# Reading a nanobody interface on a DUF192 domain-containing protein

The target is a DUF192 domain-containing protein from an Omnitrophica bacterium, and the binder is a nanobody.

Target sequence: MVIFYVLQRPQQPVQVCSASPANGGANVCVNVEVVSSKKDTQRGLQGRKGLGHNRGILFVFDRDDRYRFWMKDMKFPIDIIWLDRQDRIVAINENVPPCPADPCPVYIPPANARYVLEVSAGFSRAHDLKPGGRVIVKGIRWTKLQT

Starting nanobody: QVQLVESGGGLVQAGGSLRLSCAASGRTSSIIEMGWFRQAQGKEREFVATILRSDSSTYYTNSVKGRFTISRDDATNTVYLQMNSLKPEDTAIYYCAAILYSDSRNYNFGDDQLYWGQGTQVTVSS

Backbone model:
């Protein structure tokens, strides 16, 4: 018997939250667009002009890996935050600039990740996010499948 | 499409050295990352080292840091793995890998753009 888990379409806004010293230790949350299909993860935020206030994108992958990211066809700087499947921050690249021409710099986490969170540049510093810290991911649902 | 040919494997005593080579041919201008993986008998294939084309940055698995060095010669589209201070636990089939360019925001060694060589055996005797 083989057990799989598949991402269900969220019925509520998905949020990623962390305690913030700048907010008196209270949680700060971003509303995230979740991308999990091959097409959507390949595109990410390419072609977009920016992110709204307290908004981001959460890449949800189907396995642990050291996902390489780059800023090809991006139009604004971001923070890239790798999360493992226990919602711990594996690595942060702050203020990552768009790549104007090939070859693009590549950003690689030092350990496996399951999720990647992209937010506006400066968010991680403003909220004192660090590798080894945890976030809370709200609103993601998984359906267990048995075969 | 890309073809990868490994060479330089063999039998060596513990503490010895070997240099592996991986020559790439075909659409080599599309290669964005090359590296080495290894598979010991009864184990899953594991990452060893990679090198980026963009800035020649290198990455290593912890068990080989300080002992192995990956390098690249762009003129010949060849990647090398210098393996020093070899230990019996380094015994494995070593595979060269290459990842080709795409328009995607991200990639990994599980992507459709991944190419593997046939492998070369490294055996370290005690």
């Amino acid at each position: 018997m083989v057990i799989f888990y598949v991402l269900q379409r969220p019925q509520q806004p998905v949020q990623v939250c962390s305690a913030s010293p700048a907010n008196g230790g209270a949680n700060v949350c971003v509303n995230v667009e979740v991308v999990s299909s091959k097409k959507d993860t390949q595109r990410g935020l390419q072609g977009r002009k920016g992110l709204g206030h307290n908004r981001g994108i959460l890449f949800v992958f189907d396995r642990d890996d050291r996902y390489r990211f780059w800023m090809k066809d991006m139009k604004f700087p971001i923070d890239i935050i790798w999360l493992d499947r226990q919602d711990r921050i594996v690595a942060i690249n702050e203020n990552v600039p768009p790549c104007p021409a090939d070859p693009c710099p590549v950003y690689i986490p030092p350990a496996n990740a399951r999720y990647v969170l992209e937010v506006s540049a400066g968010f991680s510093r403003a909220h004192d996010l660090k590798p080894g810290g945890r976030v809370i991911v709200k609103g993601i649902r998984w359906t267990k499948l048995q075969t | 499409q890309v073809q990868l040919v490994e060479s330089g494997g063999g039998l060596v005593q513990a503490g010895g050295s070997l240099r592996l080579s991986c020559a790439a041919s075909g659409r080599t201008s599309s290669i964005i990352e090359m590296g080495w993986f290894r598979q010991a008998q009864g184990k899953e294939r594991e990452f060893v080292a990679t090198i980026l084309r963009s800035d020649s940055s290198t990455y290593y698995t912890n068990s080989v840091k300080g002992r192995f060095t990956i390098s690249r010669d762009d003129a010949t589209n060849t990647v090398y793995l210098q393996m020093n201070s070899l230990k019996p636990e380094d015994t494995a089939i070593y595979y060269c890998a290459a990842i080709l360019y795409s328009d995607s925001r991200n990639y990994n060694f599980g992507d459709d753009q991944l190419y593997w060589g046939q492998g070369t055996q490294v055996t370290v005797s005690s």

Nobody measured binding here: every structure and every effect described below was computed by a structure prediction model.

## CDR2 leucine and the CDR3 aromatics

The first step changed three binder residues in the starting design, which served as the first baseline. The mutations were leucine 52 to valine in CDR2, and leucine 100 to glycine and tyrosine 101 to phenylalanine in CDR3. Leu52 packed against the target's Val106 and Ile108. Leu100 had no steady contact, while Tyr101 lay against Trp70, Lys72 and Asp102 and hydrogen-bonded to Lys72. Together, the mutations were expected to reduce affinity sharply, so the baseline stayed. The model could no longer place the binder reliably, which leaves no new contacts to read. One plausible factor is the loss of tyrosine's hydroxyl, since phenylalanine cannot hydrogen-bond to Lys72.

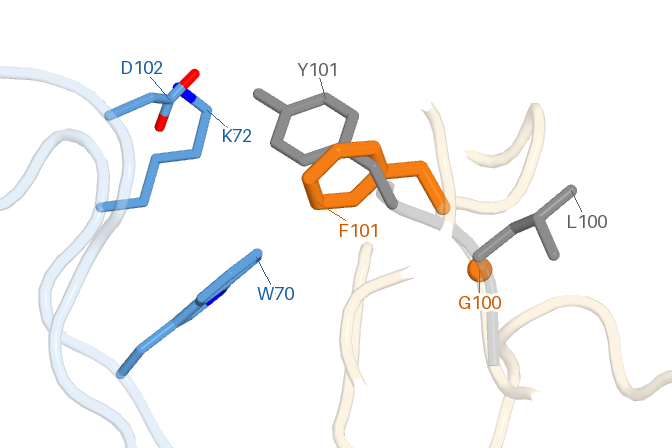
Tyrosine 101 to phenylalanine and leucine 100 to glycine, with the variant laid onto the earlier pose near target residues Trp70, Lys72 and Asp102 (old side chains gray, new ones orange, target blue). Here and below, any dashes link polar atoms that lie close in one sampled model; the text follows the consensus of the predictions, so the two can differ.

The next step combined tyrosine 101 to valine, tyrosine 107 to histidine and phenylalanine 109 to leucine. Besides the Tyr101 contacts, this touched Tyr107, which paired backbone to backbone with the target's Arg68 and packed on Arg68 and Val106, and Phe109, which also packed on Arg68. Affinity was again expected to fall sharply, and the baseline was kept. The predicted placement was unreliable once more. Valine offers neither a ring nor a hydroxyl at position 101, which may have contributed, but the three mutations cannot be separated.

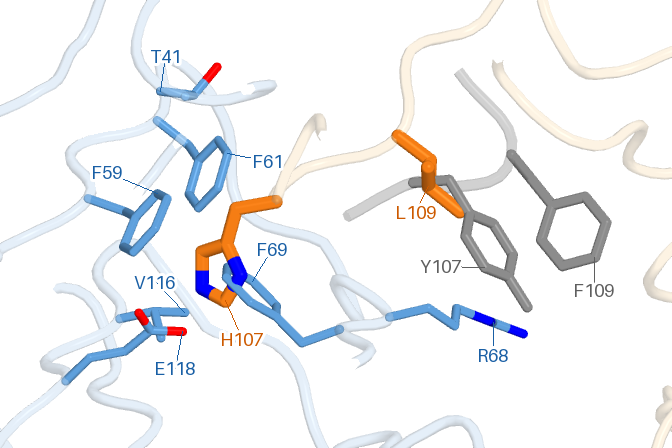
Tyrosine 107 to histidine and phenylalanine 109 to leucine, laid onto the earlier pose, with target residues including Arg68, Phe69 and Glu118.

## The edges of CDR2

Threonine 50 to methionine was tested alone. In the baseline, Thr50 made only light contact with the target's Arg68. This single mutation was expected to reduce affinity greatly, and it was not carried forward. No trustworthy pose came back. Methionine is bulkier and greasier than threonine, which may suit a spot beside a charged arginine poorly, though such a light contact does not fully explain so large an effect.

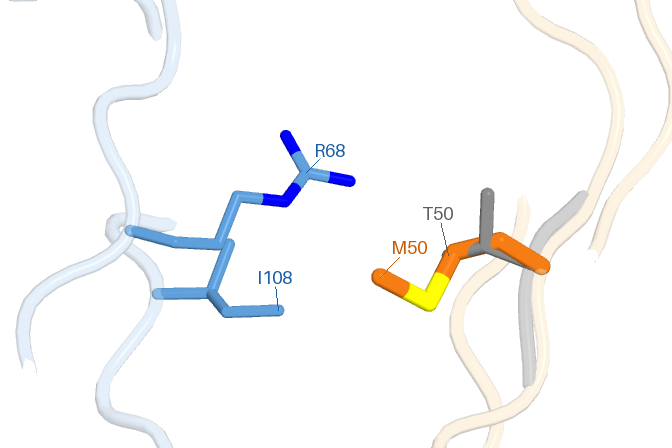
Threonine 50 to methionine, laid onto the earlier pose, near target residues Arg68 and Ile108.

Two serines changed next: serine 54 to aspartate in CDR2 and serine 102 to asparagine in CDR3. Ser54 grazed the target's Pro103, Cys104, Pro105 and Val106, and Ser102 grazed Trp70 and Lys72. The pair was expected to reduce affinity by a wide margin, leaving the baseline in place. The model gave no dependable arrangement for the variant. Aspartate would bring a charge to a mostly nonpolar stretch, a possible cost, but the asparagine may have mattered too.

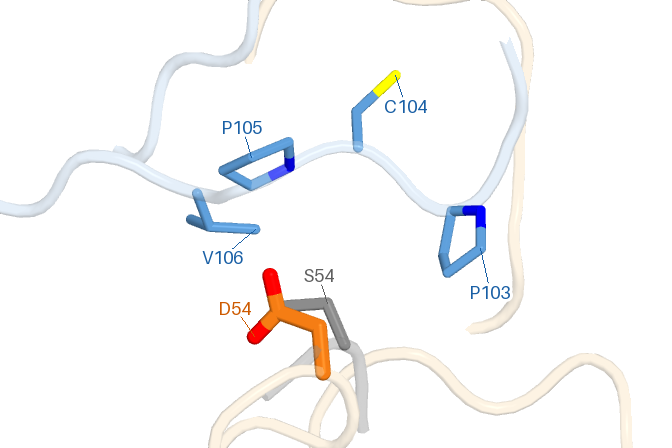
Serine 54 to aspartate, near target residues Pro103, Cys104, Pro105 and Val106.

## Arginine 105 and the residues around it

This step joined leucine 52 to phenylalanine, tyrosine 101 to phenylalanine and arginine 105 to leucine. Arg105 had many contacts. Its backbone paired with the backbones of the target's Gln42 and Trp70, while its side chain hydrogen-bonded to Trp70's backbone, formed a salt bridge with Glu118 and packed on Arg43, Gln46 and Met74. The combination was expected to reduce affinity severely, and the baseline held. Again the variant had no reliable pose. Leucine carries no charge to pair with Glu118, a likely part of the loss, although all three positions had changed.

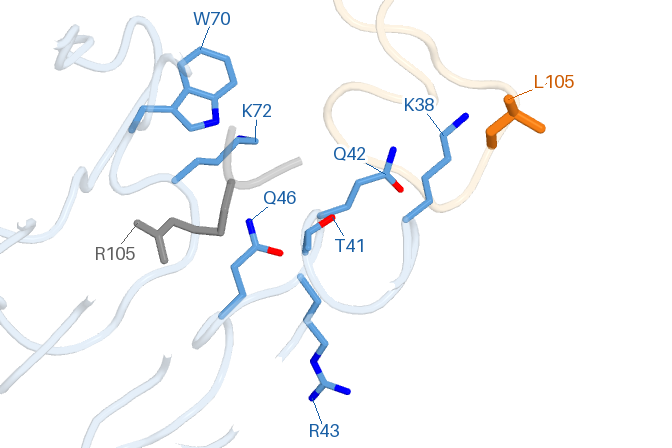
Arginine 105 to leucine, laid onto the earlier pose, with target residues including Gln42, Gln46 and Trp70.

Arginine 105 to tyrosine came next, alongside phenylalanine 109 to arginine. The first replaced the residue bridging to Glu118; the second replaced a ring packed on the target's Arg68. A steep drop in affinity was expected, so neither mutation was kept. The binding arrangement could not be predicted with any certainty. Tyrosine, like leucine, cannot form the salt bridge with Glu118, and an arginine at 109 would add positive charge near Arg68. Either could have hurt.

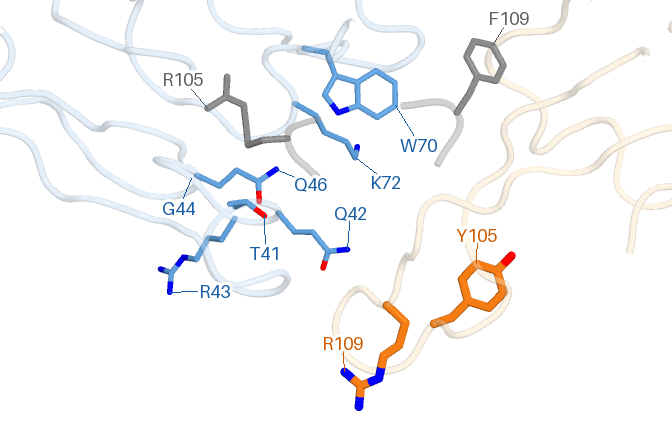
Arginine 105 to tyrosine and phenylalanine 109 to arginine, laid onto the earlier pose, with target residues including Gln42, Gln46 and Trp70.

Leucine 52 to asparagine then tested the CDR2 position by itself. The leucine it replaced packed on Val106 and Ile108 of the target. This mutation alone was expected to reduce affinity dramatically, and the baseline remained. The model did not settle on a believable pose. The likely reason is polarity: asparagine is a poor match for two greasy side chains.

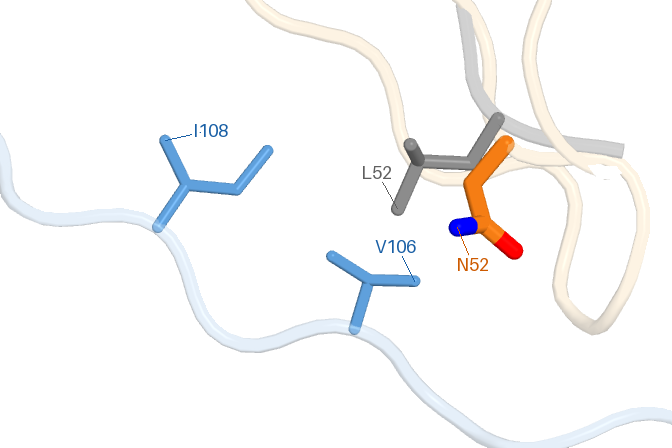
Leucine 52 to asparagine, near target residues Val106 and Ile108.

The following step made three changes in CDR3: serine 104 to leucine, phenylalanine 109 to tyrosine and aspartate 112 to serine. Ser104 packed on the target's Gln42 and hydrogen-bonded to Trp70 through its own backbone. Phe109 packed on Arg68, and Asp112 formed a salt bridge with Lys38. The trio was expected to reduce affinity heavily and was set aside. No firm placement emerged. Leucine would put a larger, greasy side chain beside polar Gln42, which may have been unfavorable, but the design of the step leaves the blame shared.

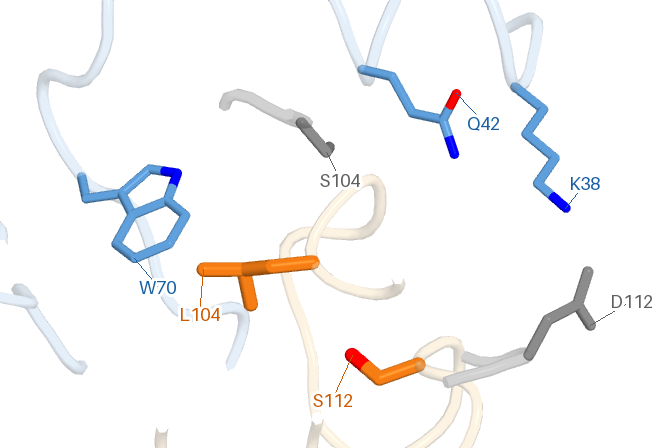
Serine 104 to leucine and aspartate 112 to serine, laid onto the earlier pose, near target residues Lys38, Gln42 and Trp70.

## The charged stretch at Arg63 and Asp65

Attention moved to the later part of CDR3, with asparagine 108 to serine and glycine 110 to glutamate. Asn108 hydrogen-bonded to the target's Asp65 and packed on Asp65 and Tyr67. Gly110 merely skimmed Arg63 and Asp65. The pair was expected to enhance affinity, and the double mutant became the new baseline. Ser108 kept the contacts of the asparagine, while Glu110 packed on Arg63 and formed a salt bridge with it, despite lying near the like-charged Asp65. The new attraction between opposite charges probably helped, though the serine's share is unknown.

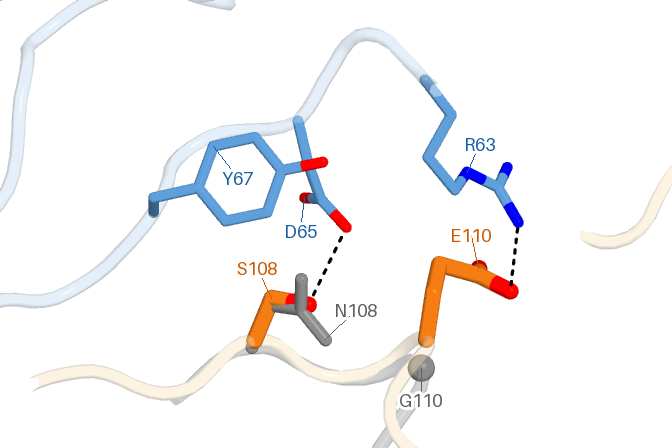
Asparagine 108 to serine and glycine 110 to glutamate, near target residues Arg63, Asp65 and Tyr67.

## CDR1 glutamate and the middle of CDR3

Glutamate 33 to tryptophan was a single mutation in CDR1. Glu33 formed a salt bridge with the target's Arg68. The change was expected to reduce affinity drastically, so the glutamate stayed in the baseline. The model lost its grip on how the variant would bind. Tryptophan has no negative charge to offer Arg68, which is the simplest explanation.

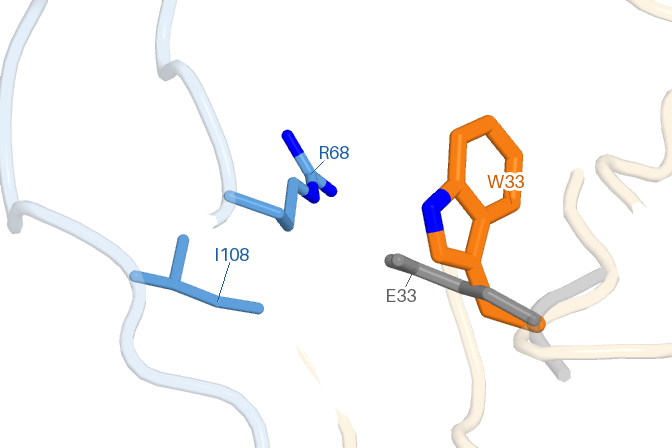
Glutamate 33 to tryptophan, laid onto the earlier pose, near target residues Arg68 and Ile108.

Three neighboring contacts were then altered at once: tyrosine 101 to leucine, arginine 105 to tyrosine and asparagine 106 to alanine. Tyr101 now hydrogen-bonded to both Lys72 and Asp102, and Arg105 still bridged to Glu118. The side chain of Asn106 hydrogen-bonded to the backbone of the target's Thr41 and packed on Phe61 and Phe69. A very large loss of affinity was expected, and the baseline did not change. There was no credible pose to inspect. All three replacements removed polar groups that had been making hydrogen bonds or a salt bridge, a reasonable but unseparated explanation.

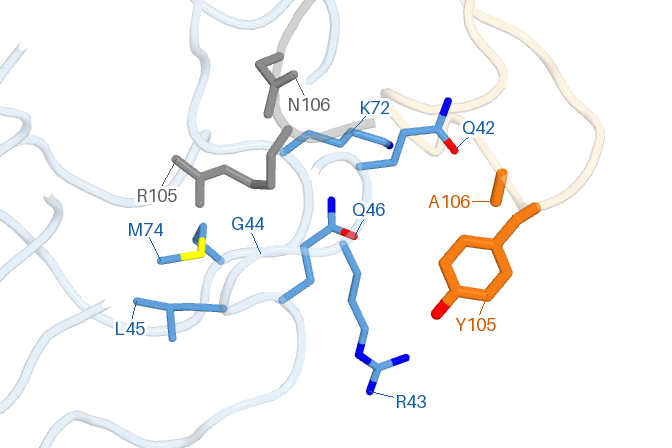
Arginine 105 to tyrosine and asparagine 106 to alanine, laid onto the earlier pose, with target residues including Gln42, Gln46 and Met74.

Another triple followed, with serine 102 to leucine, serine 104 to arginine and tyrosine 107 to aspartate. Ser102 brushed Trp70 and Lys72, Ser104 sat on Gln42, and Tyr107 packed on Arg68 and Val106 while its backbone paired with that of Arg68. These mutations were expected to reduce affinity profoundly, and none was adopted. The variant's position on the target remained uncertain. Aspartate is smaller than tyrosine and lacks its ring, so lost packing at 107 may be part of the answer.

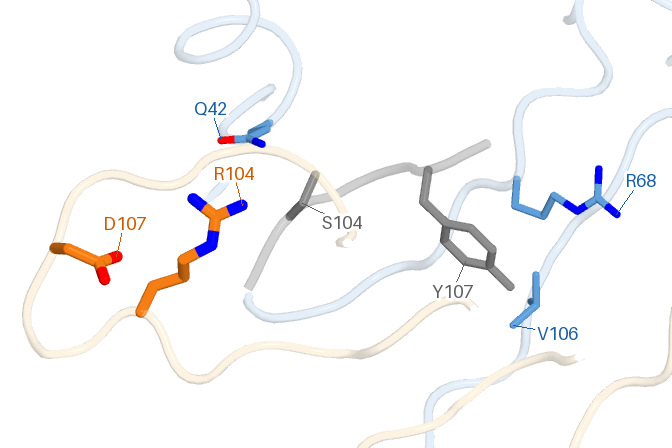
Serine 104 to arginine and tyrosine 107 to aspartate, laid onto the earlier pose, near target residues Gln42, Arg68 and Val106.

## The later part of CDR3

Leucine 114 to aspartate changed a residue with no steady target contact. It was expected to enhance affinity, and it joined the baseline. Yet Asp114 did not touch the target either. Elsewhere, Thr50 lost a hydrogen bond to Arg68, Tyr107 lost its packing on Val106, Phe109 lost its packing on Arg68, and the binder's Asp111 came near the like-charged Asp65. The contacts do not explain this gain.

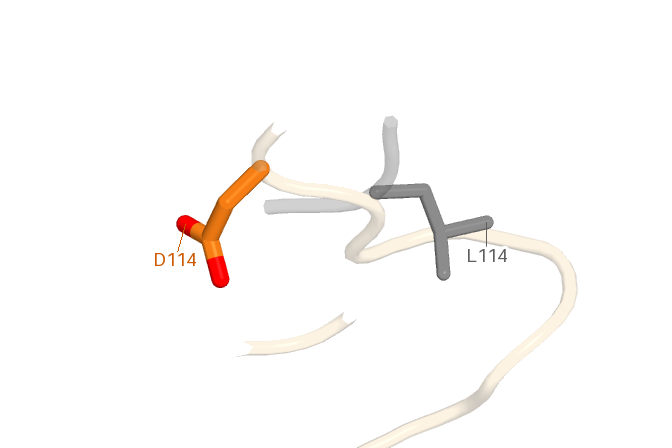
Leucine 114 to aspartate, with no target residue close enough to be drawn.

Serine 104 to lysine, phenylalanine 109 to leucine and aspartate 111 to glutamate were tried together. Ser104 still packed on Gln42, Phe109 had only a loose contact with Arg68, and Asp111 held a salt bridge with Arg63. The combination was expected to leave affinity about the same, so the baseline was retained. Lys104 repeated the serine's contacts, Leu109 packed on Arg68, and Glu111 kept the salt bridge while coming near the target's Asp62. Preserving the charge at 111 may explain why little changed.

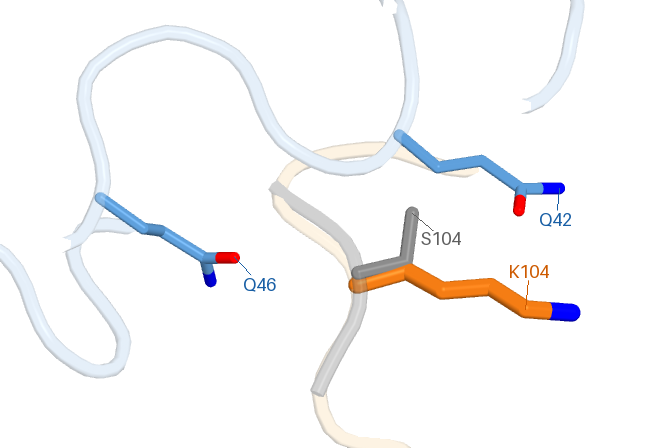
Serine 104 to lysine, near target residues Gln42 and Gln46.

Next came serine 108 to arginine with phenylalanine 109 to leucine. Ser108 hydrogen-bonded to Asp65 and packed on Tyr67, and Phe109 was still loosely placed by Arg68. Affinity was expected to be essentially unchanged, and the baseline stood. Arg108 gained a salt bridge with Asp62 but lay near the like-charged Arg63. Leu109 packed on Arg68, while Asp112 lost its salt bridge with Lys38. These opposing charge effects may have roughly cancelled.

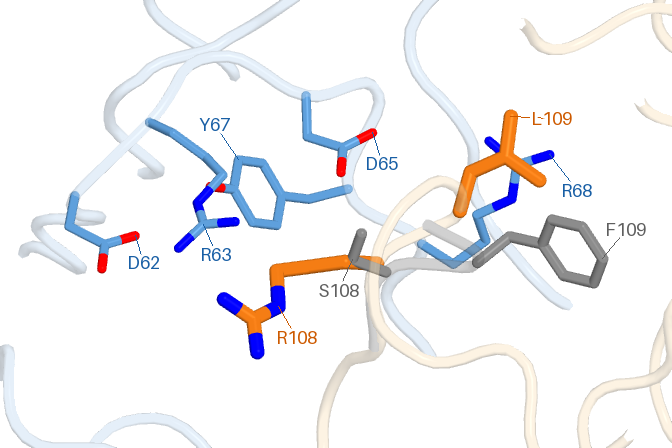
Serine 108 to arginine and phenylalanine 109 to leucine, near target residues Asp62, Arg63, Asp65, Tyr67 and Arg68.

## The aromatic pocket and the acidic residues of CDR3

Asparagine 106 to tyrosine was combined with phenylalanine 109 to leucine and glutamine 113 to phenylalanine. Asn106 hydrogen-bonded to Thr41's backbone and packed on Phe61 and Phe69. Phe109 hardly met Arg68, and Gln113 had no steady contact. The trio was expected to enhance affinity and became the baseline. Tyr106 kept a hydrogen bond to Thr41 and now packed on Thr41, Gln42, Phe61, Tyr67 and Phe69. Leu109 packed on Arg68, and its backbone hydrogen-bonded to Asp65; Phe113 still touched nothing steadily. A larger aromatic side chain among the target's aromatic residues is a likely contributor, though it was not tested alone.

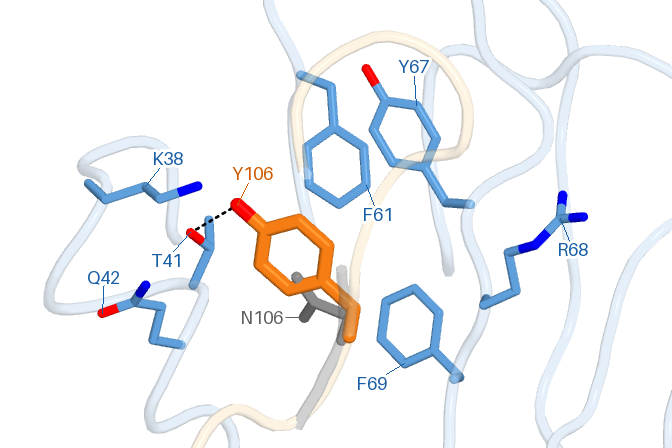
Asparagine 106 to tyrosine, with target residues including Thr41, Gln42, Phe61, Tyr67 and Phe69.

Two aspartates were then replaced: aspartate 103 to tyrosine and aspartate 111 to histidine. Asp103 hydrogen-bonded to Gln46 through its backbone and sat near the like-charged Asp73, while Asp111 formed a salt bridge with Arg63. The pair was expected to reduce affinity, and the baseline was kept. Tyr103 retained the backbone hydrogen bond. His111 hydrogen-bonded to Arg63 but lost the salt bridge, and Arg105 lost its backbone pairing with Gln42. The weaker charge match at Arg63 may account for some of the decline.

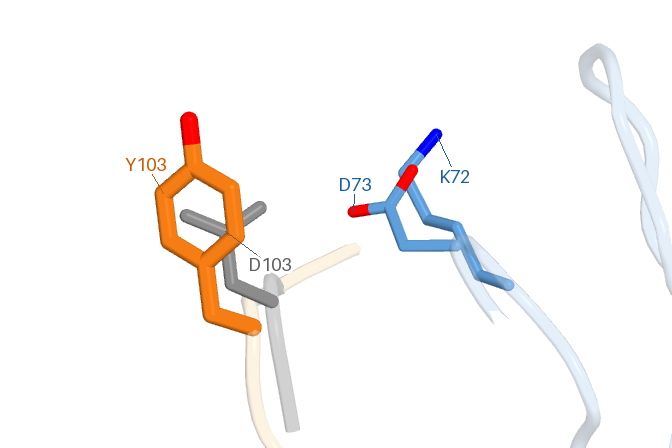
Aspartate 103 to tyrosine, near target residues Lys72 and Asp73.

## The best design

The best design overall was the baseline carrying asparagine 106 to tyrosine, asparagine 108 to serine, phenylalanine 109 to leucine, glycine 110 to glutamate, glutamine 113 to phenylalanine and leucine 114 to aspartate. Its predicted affinity was far better than the starting design's.

Final nanobody: QVQLVESGGGLVQAGGSLRLSCAASGRTSSIIEMGWFRQAQGKEREFVATILRSDSSTYYTNSVKGRFTISRDDATNTVYLQMNSLKPEDTAIYYCAAILYSDSRYYSLEDDFDYWGQGTQVTVSS

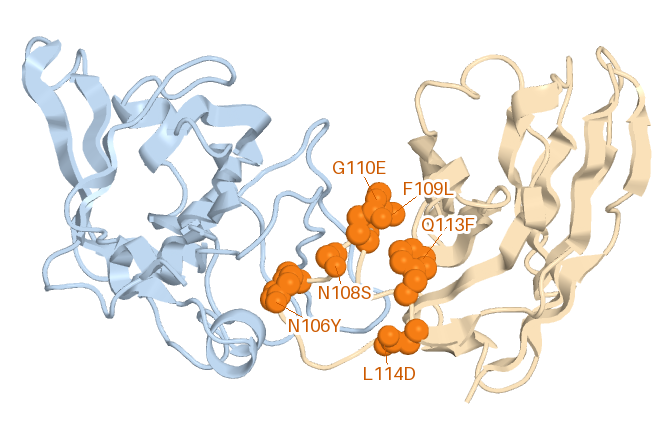
The whole final complex, with the target pale blue, the binder pale orange and the side chains that differ from the start shown as orange spheres.

## What this target wants from a binder

The predictions favor opposite charges at three places. Binder Glu33 should stay acidic to meet Arg68, and Arg105 should stay positive to meet Glu118. Near Arg63, an acidic residue at 111 looks useful: glutamate was tolerated there, while histidine appeared in a weaker pair. Glu110 arrived with a gain, but Asp62 and Asp65 lie close by, so extra negative charge needs care.

They also favor greasy contact in CDR2, where Leu52 meets Val106 and Ile108. Asparagine failed there alone, and valine and phenylalanine failed in company. In CDR3, Tyr101 and Tyr107 are best kept, although their replacements were never tested singly. Position 106 seems to suit a large aromatic residue that can also hydrogen-bond near Thr41.

What to avoid is clearest where one mutation was enough to do harm: methionine at 50, asparagine at 52 and tryptophan at 33. At 104, serine is the safe choice and lysine was tolerated, while leucine and arginine appeared only in failed combinations. Leucine at 109 was acceptable in the later designs. The benefit of aspartate at 114 remains unexplained, and the effect of phenylalanine at 113 was never isolated.